Side-chain swaps in a nanobody against a Methanobrevibacter Ig-like protein

The starting design is a 126-residue nanobody set against strands and loops of its target, an Ig-like domain-containing protein from Methanobrevibacter.

Target: KLNINLEPGEYILTATDPLTGLQMSYNITVLPVLFADNLEMKYKDGSTFNTLVLNGEGKPLANAKVTFNVNGVFYTKYSNSSGIAKLNINLMAGEYIITSEYDGMRISNTITIKD

Starting design: QVQLVETGGGLVQPGGSLRLSCTASGFNLKDDMMNWVRQAPGKGLEWLSGIIGIGGFTYYADSVKGRFTISRDNAKNTLYLQMNSLQPDDTAVYFCAKERDDDDDYGSYDWDSYYWGQGTQVTVSS

Predicted starting complex, target first:
Amino acid sequence: KLNINLEPGEYILTATDPLTGLQMSYNITVLPVLFADNLEMKYKDGSTFNTLVLNGEGKPLANAKVTFNVNGVFYTKYSNSSGIAKLNINLMAGEYIITSEYDGMRISNTITIKD
Amino acid sequence: QVQLVETGGGLVQPGGSLRLSCTASGFNLKDDMMNWVRQAPGKGLEWLSGIIGIGGFTYYADSVKGRFTISRDNAKNTLYLQMNSLQPDDTAVYFCAKERDDDDDYGSYDWDSYYWGQGTQVTVSS
Repeated sequence: KLNINLEPGEYILTATDPLTGLQMSYNITVLPVLFADNLEMKYKDGSTFNTLVLNGEGKPLANAKVTFNVNGVFYTKYSNSSGIAKLNINLMAGEYIITSEYDGMRISNTITIKD
Repeated sequence: QVQLVETGGGLVQPGGSLRLSCTASGFNLKDDMMNWVRQAPGKGLEWLSGIIGIGGFTYYADSVKGRFTISRDNAKNTLYLQMNSLQPDDTAVYFCAKERDDDDDYGSYDWDSYYWGQGTQVTVSS
């Protein structure tokens, strides 16, 4: 099976038969797979940072391993059947950058925590 | 805790419209995927539509695509289903549903892994 780790966009895949040299070309559209909103919360209000994982057909992807990075600390969560991975945020008041990663793809967001 | 309450069902003539509401408490709609599901007399559960809190992506079963529209009002924590061009085979009890958050078992695809409302009856007859 071919694993595709491409940025969203349009691509042309050309396959060549090594015995005959026959080539066939296919159009590939890679859709965005990670989505998240910036989080604004109050200190210790129980909020989660949520990241949505979609498959290449734009549908929720369950049991996807999502790695969050907040201030260099890594946390692993798995998406539920709705494609959502949730990280409880218990950080002190301040502003933070959180990065979500799935299968080499990354997005970054802000977390703002007020007193 | 999590509660879901459906309203807006009733009797309509074929070709008519209804708007169902689902008021949620115990969680925020913006954090989850919400679903509409129905059960016609003598039949199993049929998933109709879903909306994901992040990004507002919507999904529809082929049986209702083009006729039903899912939407939400996050400020009121309320989910909606606009049903147009209703036909007698749309007669069913309609439920809103959400996946349980504290379940690490991703392999459960049965509906026992969801919170459900009590349902609202929709009857389409001349």

All structures and outcomes here are computed predictions, not measurements. Numbering is sequential along each chain rather than by an antibody scheme, and residues are the binder's unless marked as the target's.

In CDR2, Ile52, Ile54 and Phe57 cover a hydrophobic patch around target Phe35, Leu52 and Leu54, with Tyr59 on the adjoining loop. In CDR1, Asp31 hydrogen-bonds to target Asn50 and Met33 rests on target Ser82. From CDR3, Glu99 engages target Asn80, Ser81 and Ser82, while Asp101 joins Asp32 in forming salt bridges with target Lys86. Each variant is compared with the reference, the best design so far.

Should the binder carry Asp101 to Trp and Asp105 to Glu, its predicted affinity holds about steady. Position 101 trades its salt bridge for packing against target Thr48, Lys86 and Asn88, perhaps an even exchange. Position 105 has no lasting partner either way. The starting design remains the reference.

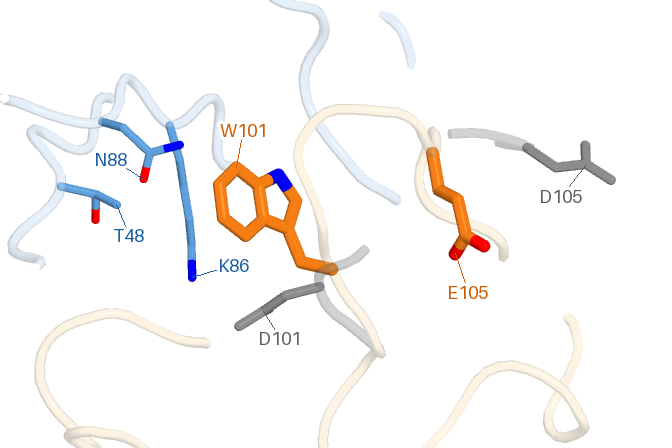
Asp101 to Trp and Asp105 to Glu, with old side chains gray, new ones orange, and target Thr48, Lys86 and Asn88 blue. Each close-up shows one of several predicted models, with close polar atoms joined by dashes; some don't hold up in repeat predictions, and the text doesn't count them.

The binder bearing Ile54 to Leu and Glu99 to Asn is predicted to fall far short of the reference. Ile54 normally nestles among target Phe35, Ala36, Asn50, Thr51 and Leu52, and Glu99 hydrogen-bonds to target Ser81 and Ser82. The variant cannot be placed reliably, and either swap could be responsible.

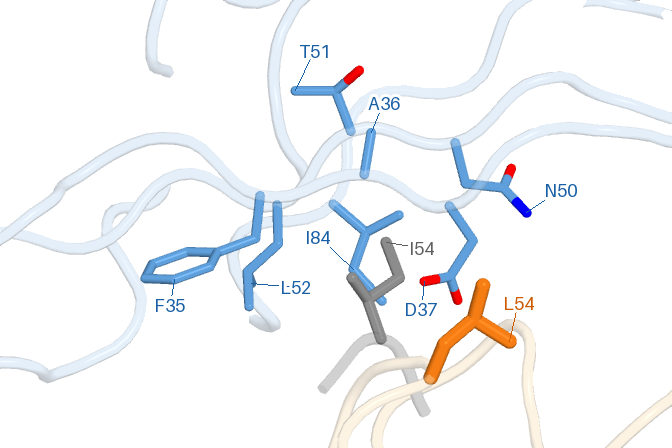
Ile54 to Leu, overlaid on the earlier pose near target Phe35, Asn50 and Leu52.

Swap Tyr59 to Leu and Glu99 to Asn, and the modelled binding ends up much weaker. Leucine lacks the hydroxyl that Tyr59 offers the backbone of target Gly58, and the shorter, neutral asparagine may not reach the target's serines. With no dependable pose, both explanations are inferences.

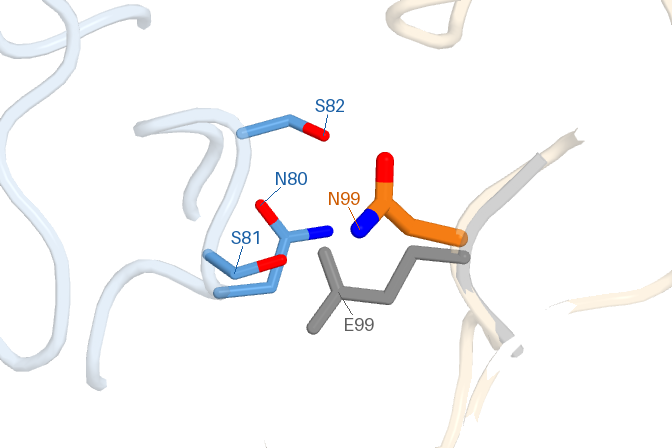
Glu99 to Asn, overlaid on the earlier pose beside target Asn80, Ser81 and Ser82.

Bottom line on Phe57 to Leu: far poorer predicted binding. The ring spans target Phe35, Leu52 and Leu54, and without it the binder's placement is uncertain. Leucine is also hydrophobic, so the patch probably needs the ring's breadth or flatness.

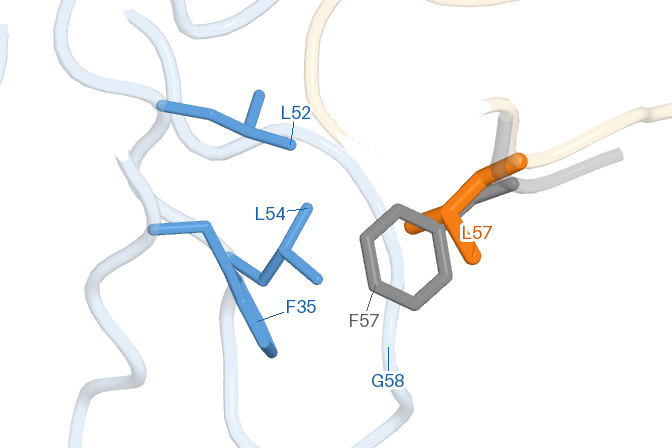
Phe57 to Leu, with target Phe35, Leu52 and Leu54.

With Asp31 to Ser and Asp101 to Leu, expected affinity falls steeply. Serine may miss the hydrogen bond to target Asn50, and leucine cannot pair with the charge of target Lys86. No clear pose emerges, but the earlier Trp101 variant tolerates losing that salt bridge, so its loss alone seems an incomplete explanation.

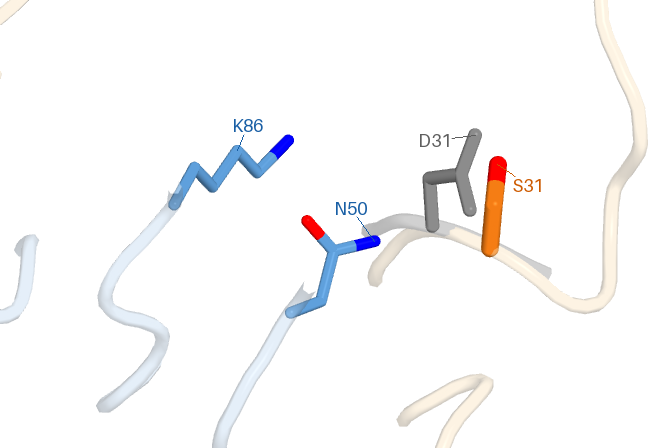
Asp31 to Ser, with target Asn50 and Lys86.

The variant bearing Asp105 to Glu and Gly107 to His outperforms the reference in the prediction. Neither position had a stable contact; now His107 lies against target Asn80 and Glu105 grazes target Tyr78. Both add surface, though this variant cannot separate their shares. It becomes the reference.

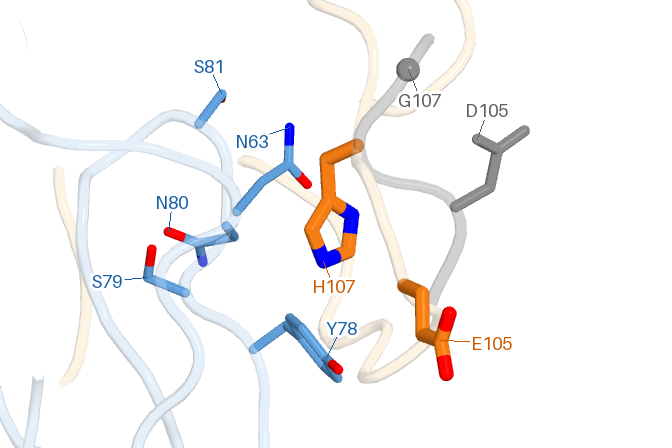
Gly107 to His and Asp105 to Glu near target Tyr78 and Asn80, with the old binder overlaid on the new pose.

Swap Tyr59 to Trp and Tyr106 to Ile, and the result is a weaker predicted binder. Tyr59 lies along target Lys59 and Pro60, and Tyr106 against target Asn63. The variant's contacts are unresolved, but a bulkier ring without the hydroxyl, or a shorter side chain at 106, could spoil the fit.

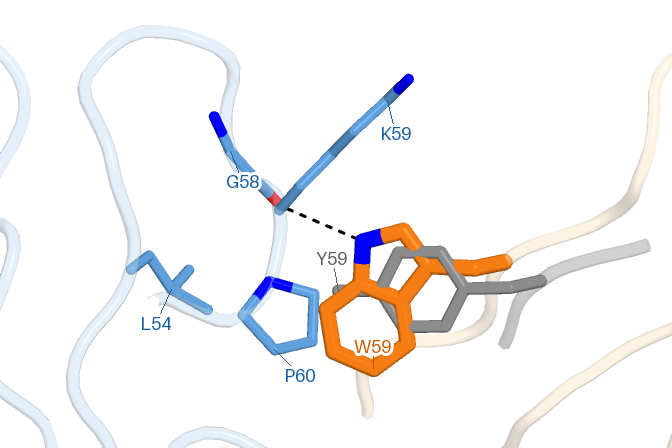
Tyr59 to Trp, with target Gly58, Lys59 and Pro60.

The verdict on Ile54 to Leu with His107 to Gly: much poorer computed binding, and no trustworthy pose. Glycine removes the ring that meets target Asn80, while leucine shifts a branch point beside target Phe35 and Leu52, where shape may matter.

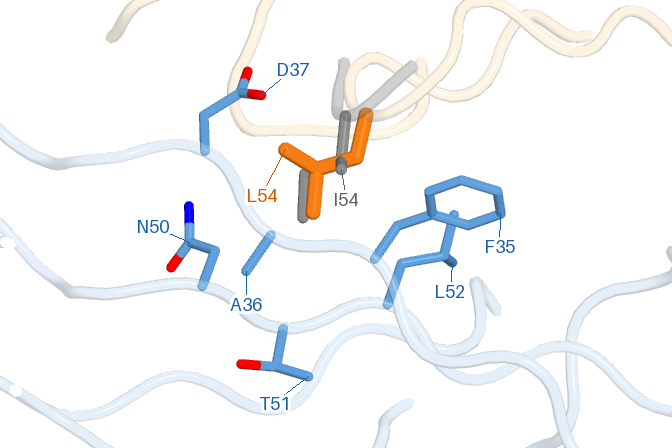
Ile54 to Leu, with target Phe35, Thr51 and Leu52.

Should the binder carry Asp31 to Asn and His107 to Ser, its affinity is expected to fall. Asparagine could in principle still hydrogen-bond to target Asn50, whereas serine offers target Asn80 less surface. The modelled complex is too uncertain to confirm either idea.

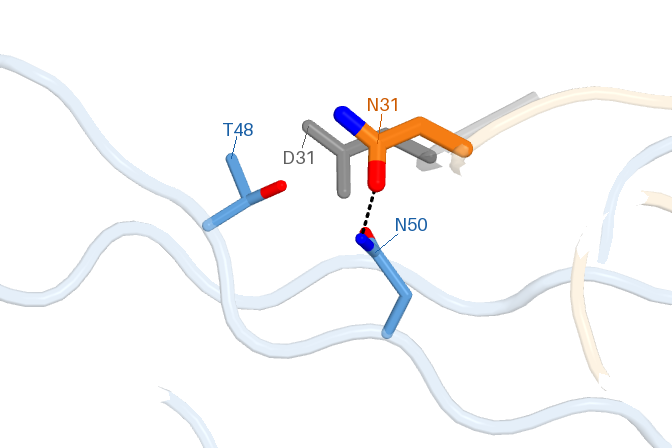
Asp31 to Asn, with target Thr48 and Asn50.

The binder bearing Phe57 to Leu and His107 to Ser is predicted to underperform the reference by a wide margin. Rings facing the target's hydrophobic patch and its Asn80 both disappear, and no binding mode stands out. Given its effect alone, Leu57 may suffice to explain this.

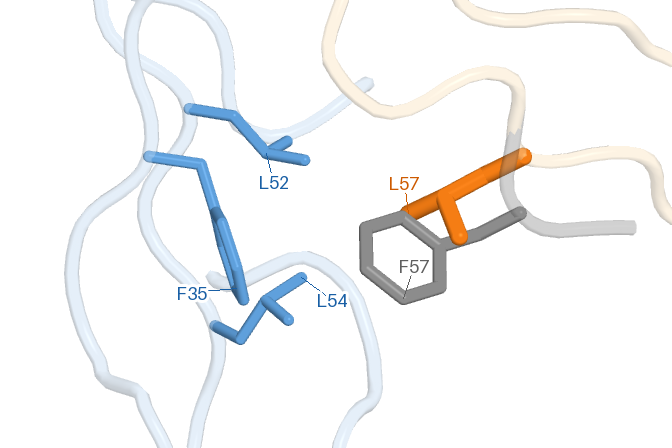
Phe57 to Leu beside target Phe35, Leu52 and Leu54.

Swap Ile54 to Leu and Glu105 to Thr, and modelled binding ends up far weaker, with the placement in doubt. Glu105 only brushes target Tyr78, while Ile54 sits well within the interface. Every Leu54 variant fares badly, which suggests a need for isoleucine's shape, although none tests that swap alone.

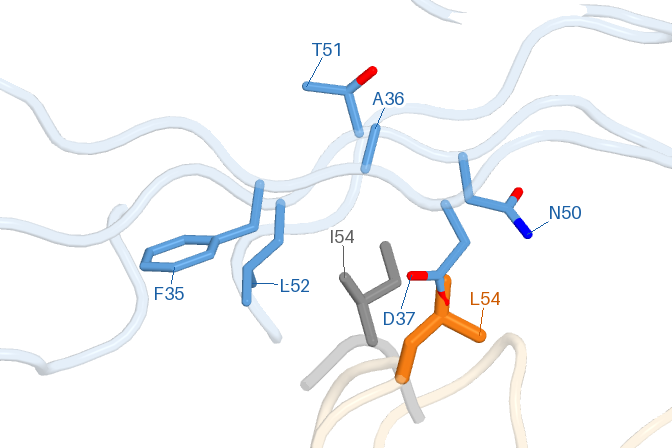
Ile54 to Leu, overlaid on the earlier pose by target Phe35, Asn50 and Leu52.

Bottom line on Tyr109 to Phe: poorer predicted binding. Tyr109 leans on target Ser81, but phenylalanine keeps no regular contact, and His107 also loses its packing against target Asn80. The hydroxyl may help position CDR3 in this version of the loop.

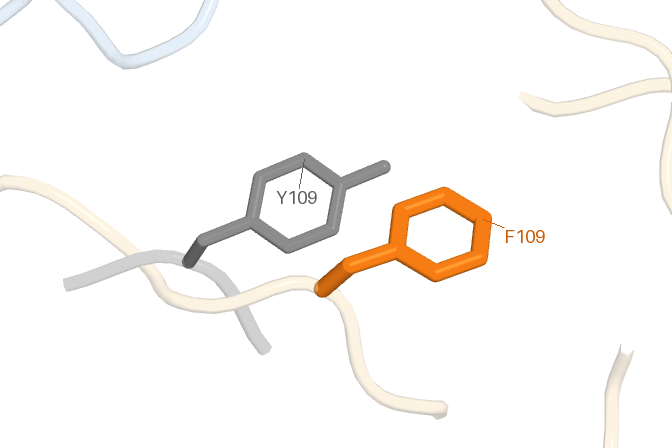
Tyr109 to Phe, with the old binder overlaid on the new pose.

With Asp104 to Ser and Tyr109 to Phe, predicted affinity rises, and both swaps enter the reference. The contacts do not explain it: position 104 gives up a faint touch on target Tyr78, Phe109 only skims target Ser81, and Tyr114 loses its hydrogen bond to that serine. Since Phe109 alone does worse, Ser104 appears to make the difference, perhaps by easing repulsion within a very acidic loop.

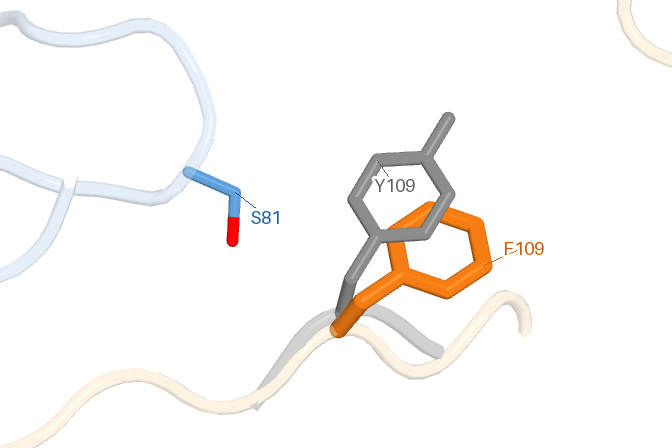
Tyr109 to Phe, with target Ser81.

The variant bearing His107 to Gly trails the reference badly in the prediction. Here His107 packs against target Tyr78 and Asn80, and its backbone hydrogen-bonds to target Asn63. Glycine keeps none of this, and Glu105 also leaves target Tyr78. The histidine probably both supplies contact surface and steadies the loop.

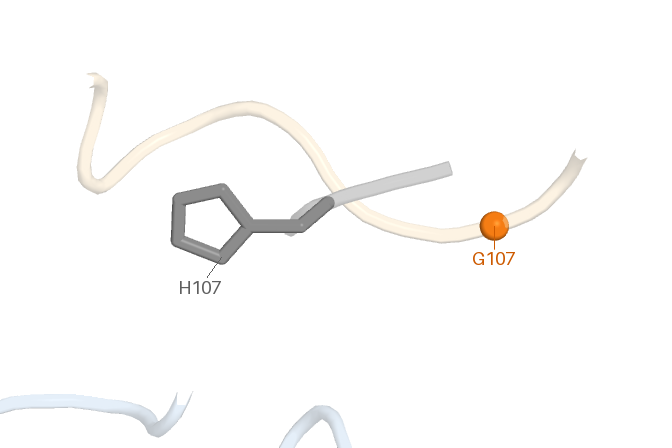
His107 to Gly, with the old binder overlaid on the new pose.

Swap Asp101 to Trp and the design ends up a stronger predicted binder, becoming the reference. The salt bridge to target Lys86 goes, but the indole packs against that lysine and target Asn80, and hydrogen-bonds to the backbone of target Ile84. His107 also gains contact with target Ser79. The same swap brought no gain alongside Glu105 in the starting design, so the altered CDR3 may seat the ring better.

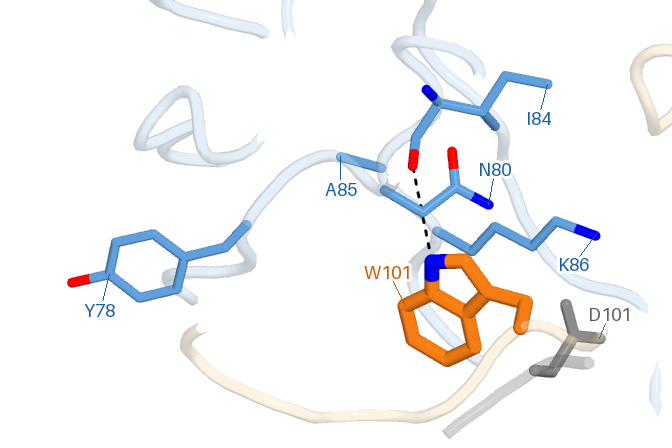
Asp101 to Trp, with target Asn80, Ile84 and Lys86.

The verdict on Met33 to Thr: far poorer computed binding. Methionine reaches target Ser82, and the short, branched threonine may leave a gap there, though the variant yields no reliable structure to check.

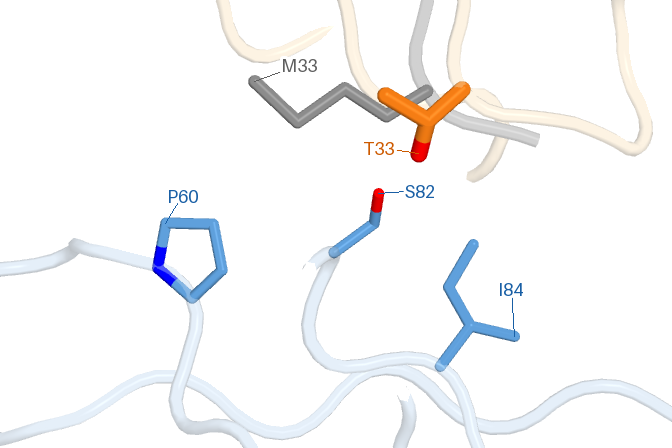
Met33 to Thr, with target Pro60, Ser82 and Ile84.

Should the binder carry Asp31 to Lys and Tyr59 to Asp, its expected affinity drops sharply and its position becomes unclear. Lysine reverses the charge beside target Asn50, and aspartate removes the ring lying on target Lys59 and Pro60. Either could be costly.

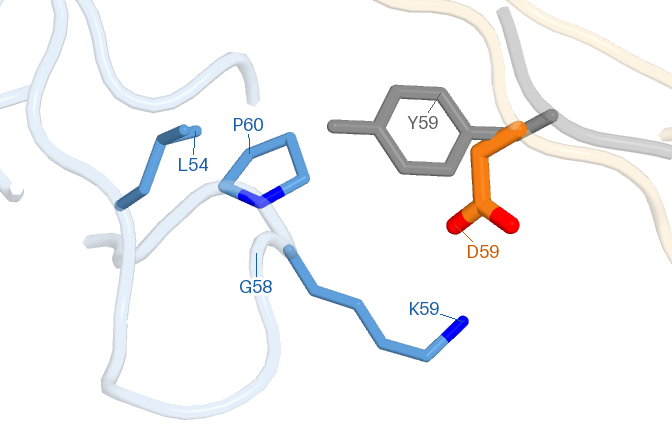
Tyr59 to Asp, with target Gly58, Lys59 and Pro60.

The binder bearing Tyr59 to Thr and Glu105 to Arg is predicted to do far worse than the reference. Threonine is probably too short to reach the backbone of target Gly58, and arginine changes both size and charge against target Tyr78. Without a settled pose or separate swaps, the cause stays open.

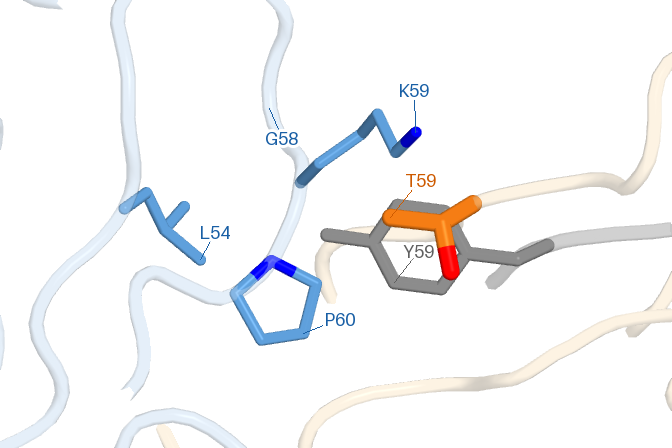
Tyr59 to Thr, with target Gly58, Lys59 and Pro60.

The best design overall carries Asp101 to Trp, Asp104 to Ser, Asp105 to Glu, Gly107 to His and Tyr109 to Phe, all in CDR3. It is predicted to bind far better than the start, through a confidently modelled interface.

Final design: QVQLVETGGGLVQPGGSLRLSCTASGFNLKDDMMNWVRQAPGKGLEWLSGIIGIGGFTYYADSVKGRFTISRDNAKNTLYLQMNSLQPDDTAVYFCAKERWDDSEYHSFDWDSYYWGQGTQVTVSS

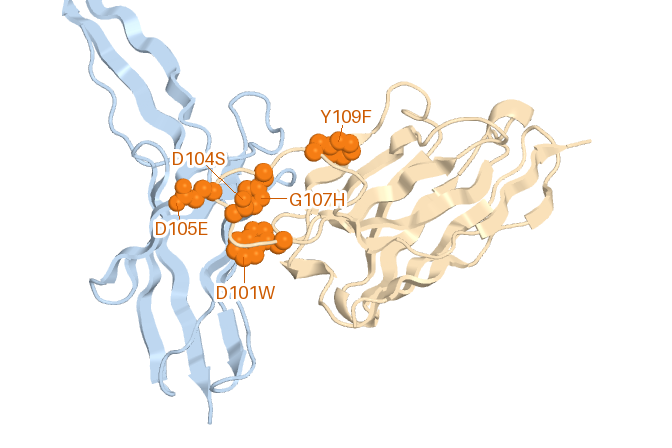
The final complex, with the target pale blue, the binder pale orange and the changed side chains as orange spheres.

The predictions favor keeping Ile54 and aromatic Phe57 on the target's hydrophobic patch, Tyr59's ring and hydroxyl on the neighboring loop, and the long Met33 against target Ser82. Single swaps support Phe57 and Met33; the case for Ile54, Tyr59 and the hydrogen-bonding carboxylates Asp31 and Glu99 rests on paired swaps. The final salt bridges, Asp32 with target Lys86 and Asp103 with target Lys77, remain untested.

In CDR3 the predictions favor rings that can both pack and hydrogen-bond: His107 along target Tyr78, Ser79 and Asn80, and, in the altered loop, Trp101 against target Asn80 and Lys86. They argue against leucine at 54 or 57, threonine at 33, replacing Tyr59, shrinking His107, and introducing Phe109 without Ser104.